Student: The target is the probable bacterial chemoreceptor glutamine deamidase CheD: MNSKSTLIPLLPVGLPSKGRDAAQSPGGISTVYLHAGQLFAASTPSVVTTVLGSCVAVGLWNPFLKVGGVNHYLLPFRTGKNETSARFGDVAIHSLIEKVLNLGGMKTDLRAKIFGGACVVKEMKGNSENLGLKNVEVARRLLQEEGIPVMIEDVGGAQGRKLVFHVNEGVAWVKLLGGRKPAPVKEGE

The starting design is a 64-residue minibinder: MDISGLSPEELALYEIKELEKIDEELDKQYGPVPEPESNETAKKPYDQQKKEFKKQGLWPKYPP

The two are predicted to dock like this:
């Protein structure tokens, strides 16, 4: 019954709203869980959570207008020129830039952060298919080509990440996944 | 678990599912991640934030 290719609508809360009369949130801050292949951008206070293995998330924000967004892509490049899916890095990065610019401001105002790109499956480590590294490199290259400074990278390694990103302030928190489990009876030594 | 034969995209999705399980286990053990708008920890200097979040199994806040 529960499908894992969940159809989370592309309905970003706070994309250029036609008005300020959107449903009022009691807490004042929207929280969004972002799935692979999705994008989110908002001008209203919003926090995005996403989990990253070899995937990469780019956080992008305008510190002057306090607007921003985040993506989550799985593969570095689209397979054909007509592909519009944000599961591909080249599509997702350009789409994120456009969505944030649609909230106002100029591209020269934007700042970026890059997260993810781990190698969590050891069978793929060091081989011709280093997906995490390729995903990181596409973000570095495209953001540089767009003239958008990357303020922080937290990428690579062997552990996955939970990213929490405040799109308005460009603040990020990262929890490493695969941390030490509680010690078993080893301590009996 | 048999991950041989998965495409790169399928592997990436499999990774996420496994990591979500780990996240849930860590939340049960150490508590959930504090809200980013929590003004107490989020207002502190970065080095202090890193120390406090590390105790909770979290990783440091990245300032703008």
């Amino acid at each position: 019954m529960n499908s894992k290719s969940t159809l989370i609508p592309l309905l970003p809360v706070g994309l250029p709203s036609k008005g300020r009369d959107a449903a009022q949130s009691p807490g004042g801050i929207s929280t969004v869980y972002l799935h692979a292949g999705q994008l989110f951008a908002a001008s209203t206070p919003s926090v995005v959570t996403t989990v990253l293995g070899s995937c990469v998330a780019v956080g992008l924000w305008n510190p002057f207008l306090k607007v921003g967004g985040v993506n989550h892509y799985l593969l570095p490049f689209r397979t054909g020129k007509n592909e519009t899916s944000a599961r591909f890095g080249d599509v997702a990065i350009h789409s994120l830039i456009e969505k944030v610019l649609n909230l106002g401001g100029m591209k020269t105002d934007l700042r970026a952060k890059i997260f993810g790109g781990a190698c969590v499956v050891k069978e793929m480590k060091g081989n011709s298919e280093n997906l995490g590294l390729k995903n990181v490199e596409v973000a570095r290259r495209l953001l540089q080509e767009e003239g958008i400074p990357v303020m922080i990278e937290d990428v690579g390694g062997a552990q996955g990440r939970k990213l929490v990103f405040h799109v308005n302030e460009g603040v990020a928190w990262v929890k490493l996944l695969g941390g030490r489990k509680p010690a078993p009876v080893k301590e009996g030594e | 678990m048999d991950i041989s034969g998965l495409s790169p995209e399928e592997l990436a999705l499999y990774e996420i599912k496994e990591l979500e399980k780990i996240d849930e286990e860590l939340d049960k053990q150490y508590g959930p991640v504090p809200e980013p708008e929590s003004n107490e920890t989020a207002k502190k200097p970065y080095d202090q934030q890193k120390k406090e979040f590390k105790k909770q199994g979290l990783w440091p806040k990245y300032p703008p």

Where does it sit?

Tutor: Its first helix runs past target S54, V51, L74, K162 and K175, while its second helix and short terminal strand meet the target's strand around W173. Every structure and outcome here is computed, and none comes from a measured affinity.

Student: Is P60K an improvement or a regression over the starting design?

Tutor: A predicted improvement, so it becomes the parent sequence, our best so far. In the binder's strand, P60 only grazes target W173. Lysine has the backbone NH that proline lacks, which probably helps it pair with target V174. The pose shifts, and binder W59 gives up its own V174 bond but packs against target K162, V164 and W173.

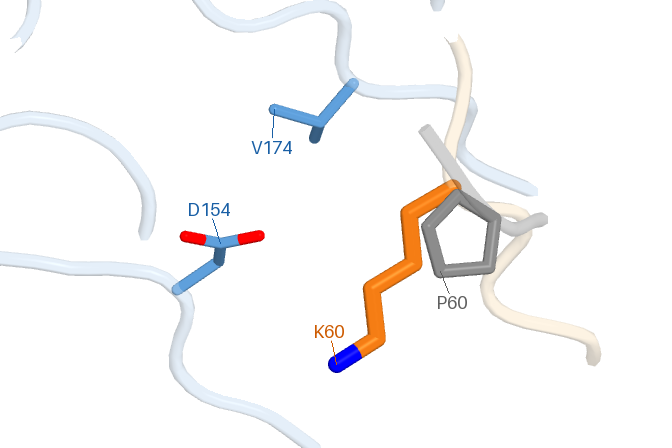
P60K near target D154 and V174, with the old side chain gray, the new one orange and target residues blue. These views use one predicted model apiece and draw its polar contacts as dashes; the text counts only contacts that most of the models share.

Student: Is the I22V, D23R, Y62L mutant better, worse or the same?

Tutor: Predicted to be far worse. In the first helix, V22 still touches target L177, but R23 replaces salt bridges to target K162 and K175 with a positive charge beside K162. In the strand, L62 loses tyrosine's hydrogen bonds to target K113 and D154 and its packing on I152. Either loss could matter, and the pose also moves.

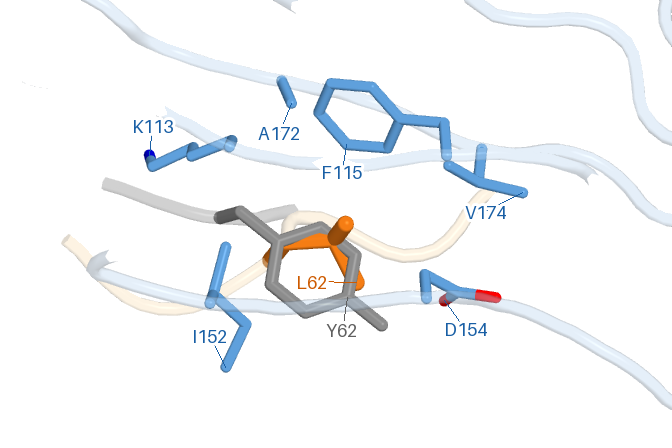
Y62L with target K113, F115, I152, D154, A172 and V174.

Student: What's the verdict on Q48R with K54N?

Tutor: No real change is predicted. Both positions lie in the second helix and make no lasting target contact before or after, so the parent sequence stays.

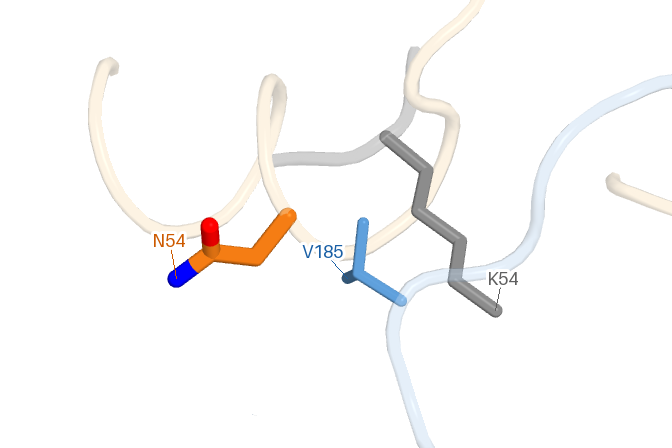
K54N and target V185, with the old binder overlaid on the new pose.

Student: Does E20Q undermine what the parent sequence does well?

Tutor: No, it keeps pace in the predictions, though it isn't adopted. Like glutamate, glutamine at this first-helix position hydrogen-bonds to target Y33 and rests against V51, so the charge seems dispensable.

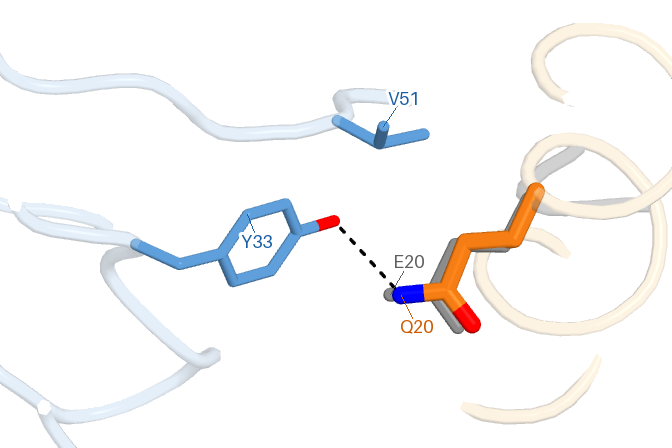
E20Q beside target Y33 and V51.

Student: Do E15Y, L19W and D27S together bring an improvement or a regression?

Tutor: A large predicted regression. All lie in the first helix. Y15 loses glutamate's hydrogen bonds to target S54 and S128. W19 leaves leucine's place against target V51, G160 and L177 for C55 and L74. S27 touches target Y33 but loses the salt bridges to K162 and K175. The bulky rings may force the accompanying shift in pose, but no single mutation can be blamed.

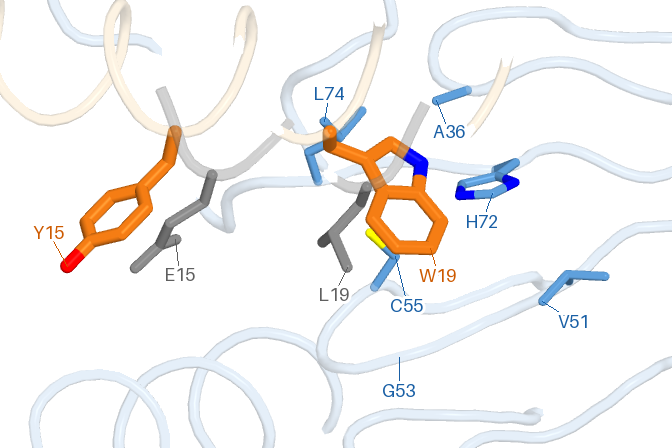
L19W and E15Y near target V51, G53, C55 and L74, with the old binder overlaid on the new pose.

Student: Is I3L with K50E better, worse or the same?

Tutor: Far better by prediction, and this is the new parent sequence. In the opening loop, L3 loses isoleucine's contact with target V121. In the second helix, E50 packs against target W173, where lysine had no steady partner. Binder P36 and Y46 also reach target I29. The second helix may be seated better, though the two mutations' effects aren't separated.

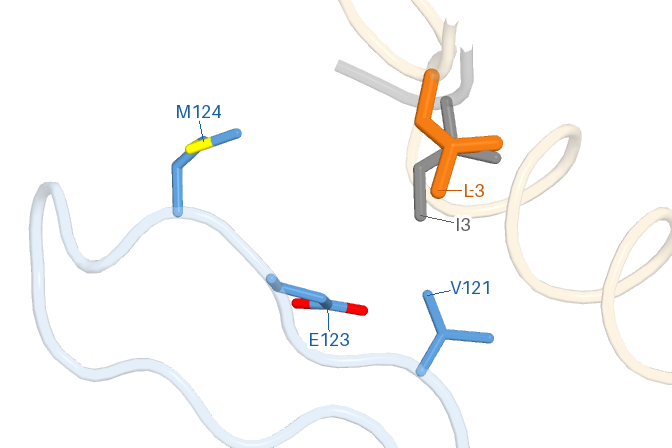
I3L near target V121, E123 and M124.

Student: What's the verdict on Y46F?

Tutor: Predicted binding is about the same, so Y46 stays. Phenylalanine keeps this second-helix position against target I29 and H166 and adds V47. The hydroxyl appears unnecessary.

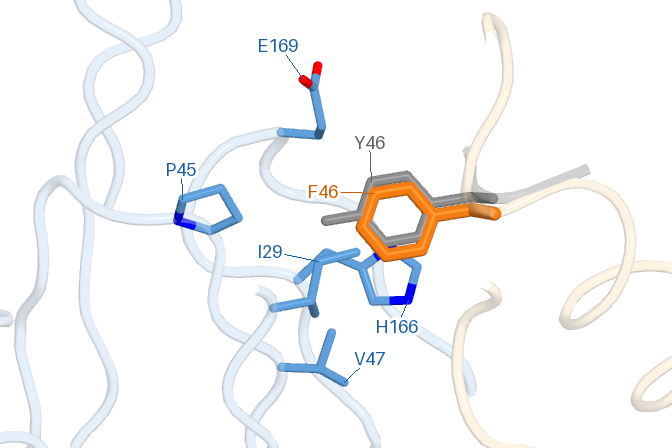
Y46F with target I29, P45, V47, H166 and E169.

Student: Does N39K undermine the parent sequence?

Tutor: No, it is predicted to hold level and isn't kept. Neither side chain, in the loop between the helices, has a stable target contact. Elsewhere, binder E35 gains a hydrogen bond to target T31, while binder D27 loses its salt bridge to target K175.

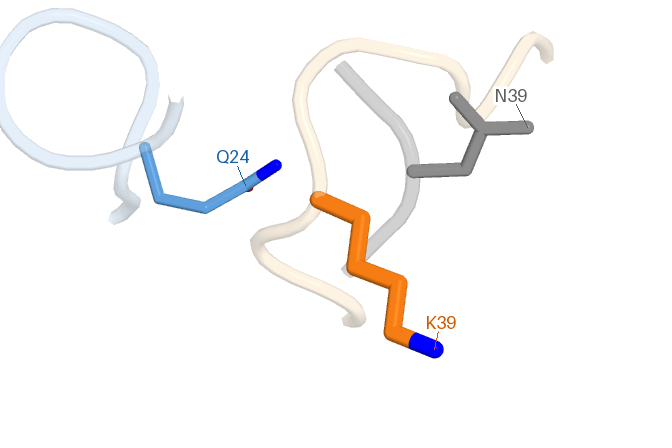
N39K and target Q24.

Student: Is the E15M, F53L, K60T mutant an improvement or a regression?

Tutor: A large regression in predicted binding. M15 touches target L75 but gives up the hydrogen bonds to S54 and packing on V120 and V121. In the second helix, the smaller L53 keeps target W173 but loses V164. T60 preserves the backbone bond to target V174. As in the E15Y mutant, the pose shifts and binder E9 loses its salt bridge to target R87. That suggests E15 positions the first helix, although it never changes alone.

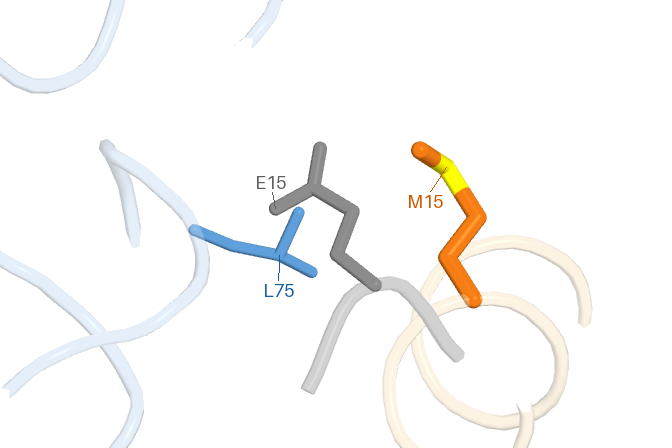
E15M and target L75, with the old binder overlaid on the new pose.

Student: Are N39K, P45Y and Q49L together better, worse or the same?

Tutor: Better, the predictions say, and all three enter the parent sequence. Binder P45 had no steady contact, whereas Y45 lies against target I29, T31 and V47. Also in the second helix, L49 trades glutamine's hydrogen bond with target H166 for packing on V47. K39 merely brushes target G27 and made no difference alone, so the added hydrophobic packing is the likelier explanation.

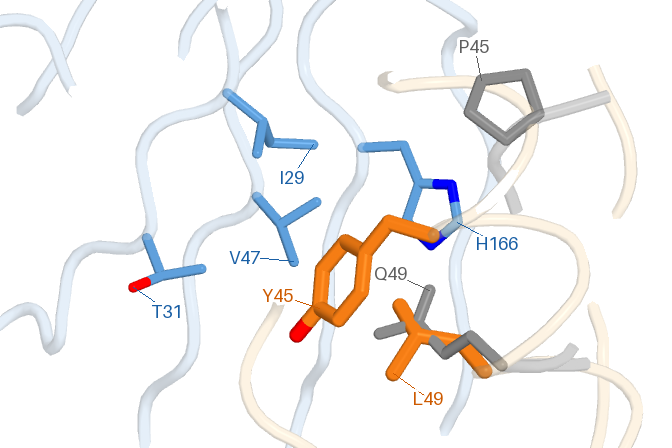
P45Y and Q49L with target I29, T31, V47 and H166, the old binder overlaid on the new pose.

Student: What's the verdict on I16V with K54R?

Tutor: No real predicted change, and neither is kept. In the first helix, both isoleucine and valine only skim target V51, C55 and H72. R54 sits more closely against target W173 than lysine does, without evident benefit.

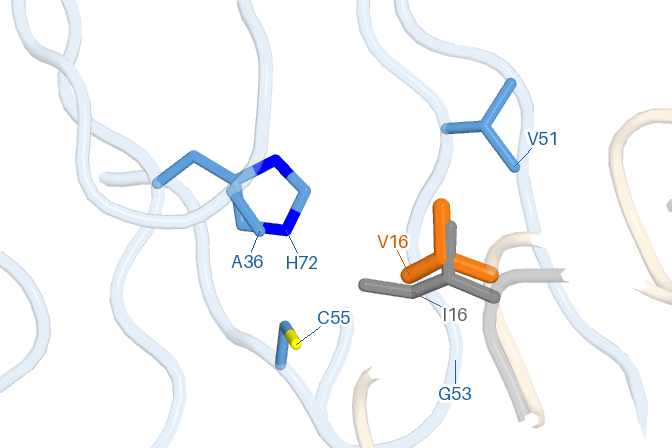
I16V near target A36, V51, G53, C55 and H72.

Student: Does L3I with E20Q undermine the parent sequence?

Tutor: No, predicted binding keeps pace, and the parent sequence stands. I3 adds target V121 to leucine's contact with M124, while Q20 again bonds to target Y33. Since restoring isoleucine costs nothing apparent, K50E probably supplied most of the earlier gain.

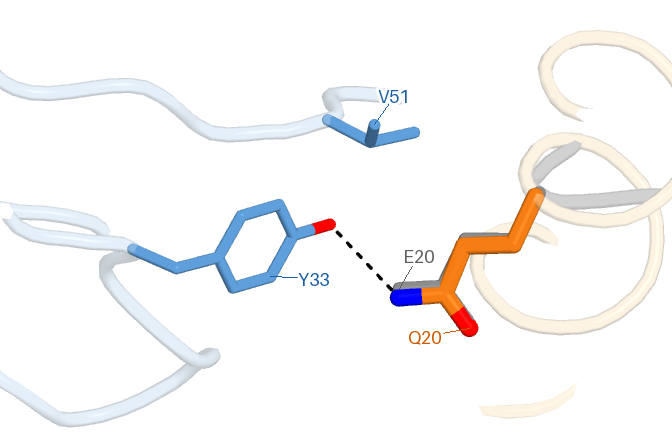
E20Q against target Y33 and V51.

Student: Is the Q29K, V33T, K60Q mutant an improvement or a regression?

Tutor: Neither; it is predicted to perform on par and isn't carried forward. First-helix position 29 has no steady contact either way, and loop position 33 only grazes target K162. Q60 keeps the bond to target V174, as threonine did, suggesting that the backbone matters more than the side chain here.

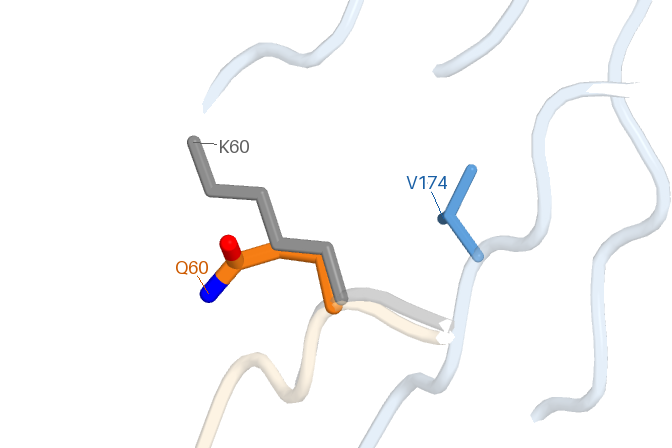
K60Q beside target V174.

Student: Is the Y45R, Y46T, F53M mutant better, worse or the same?

Tutor: Far worse in the predictions. R45 hydrogen-bonds to the backbone of target I29 but loses T31 and V47. T46 also loses target V47 and scarcely reaches I29 and H166. M53 retains phenylalanine's contacts with target V164 and W173. Losing both tyrosine rings from this largely hydrophobic patch is the likeliest cause.

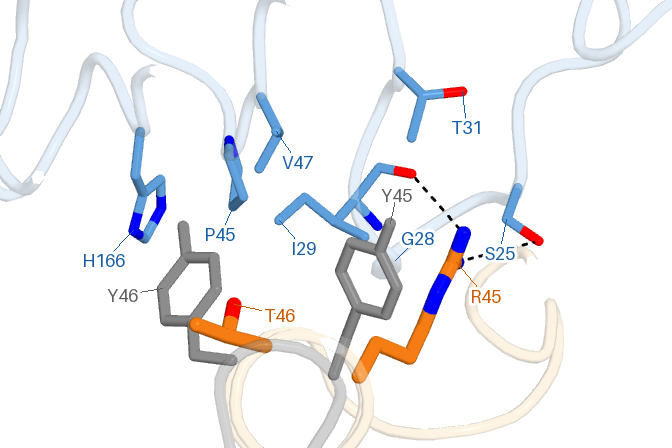
Y45R and Y46T near target G28, I29, T31, V47 and H166.

Student: What's the verdict on L19T with D23Q?

Tutor: Unfavorable, with much weaker predicted binding. T19 still touches target V51, G160 and L177, but is smaller and more polar than leucine. Q23 keeps its packing yet cannot form salt bridges with target K162 and K175. The D23R mutant also lost these and fared badly, which points to the charge, though L19T may contribute.

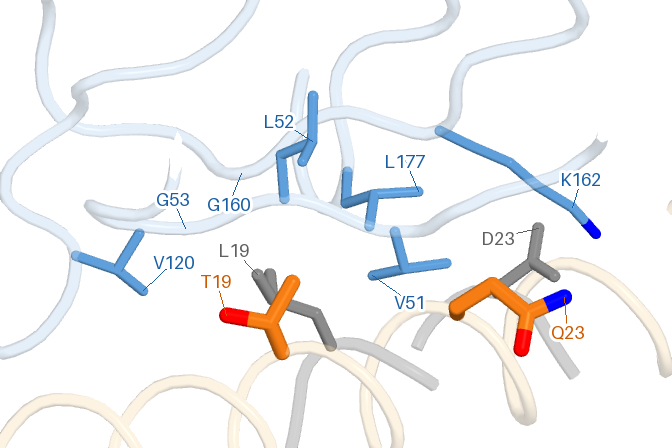
L19T and D23Q near target V51, G160, K162 and L177.

Student: Which design is best overall?

Tutor: The one carrying I3L, N39K, P45Y, Q49L, K50E and P60K. It is predicted to bind far better than the start, with a confidently modelled interface: MDLSGLSPEELALYEIKELEKIDEELDKQYGPVPEPESKETAKKYYDQLEKEFKKQGLWKKYPP

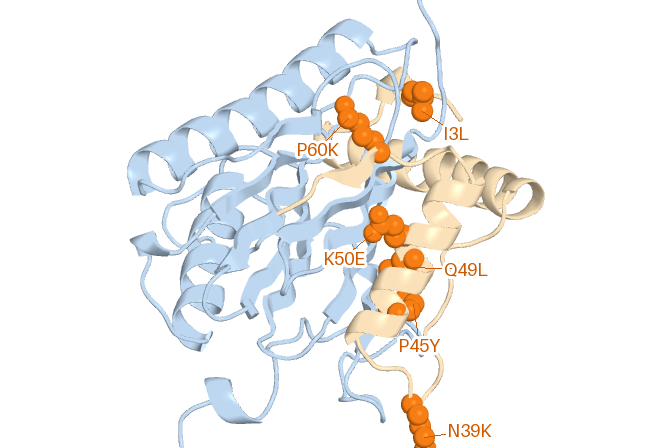
The final complex, with the target pale blue, the binder pale orange and side chains that differ from the start as orange spheres.

Student: So what does this target want from a binder?

Tutor: In the first helix, the predictions favor E15 hydrogen-bonding to target S54, a medium-sized hydrophobic L19 against V51 and L177, and an acidic D23 facing K162 and K175. Position 20 accepts glutamate or glutamine.

In the second helix, they favor aromatic rings at 45 and 46, with leucine at 49, covering target I29 and V47, and E50 and F53 against W173. In the strand, they favor a non-proline residue at 60 to pair with target V174, and Y62 packing on F115 and bonding to D154.

They argue against removing the acids at 15 and 23, making 19 bulky or polar, or giving up the rings at 45, 46 and 62. Those warnings come from combined mutations, so each position's share remains uncertain.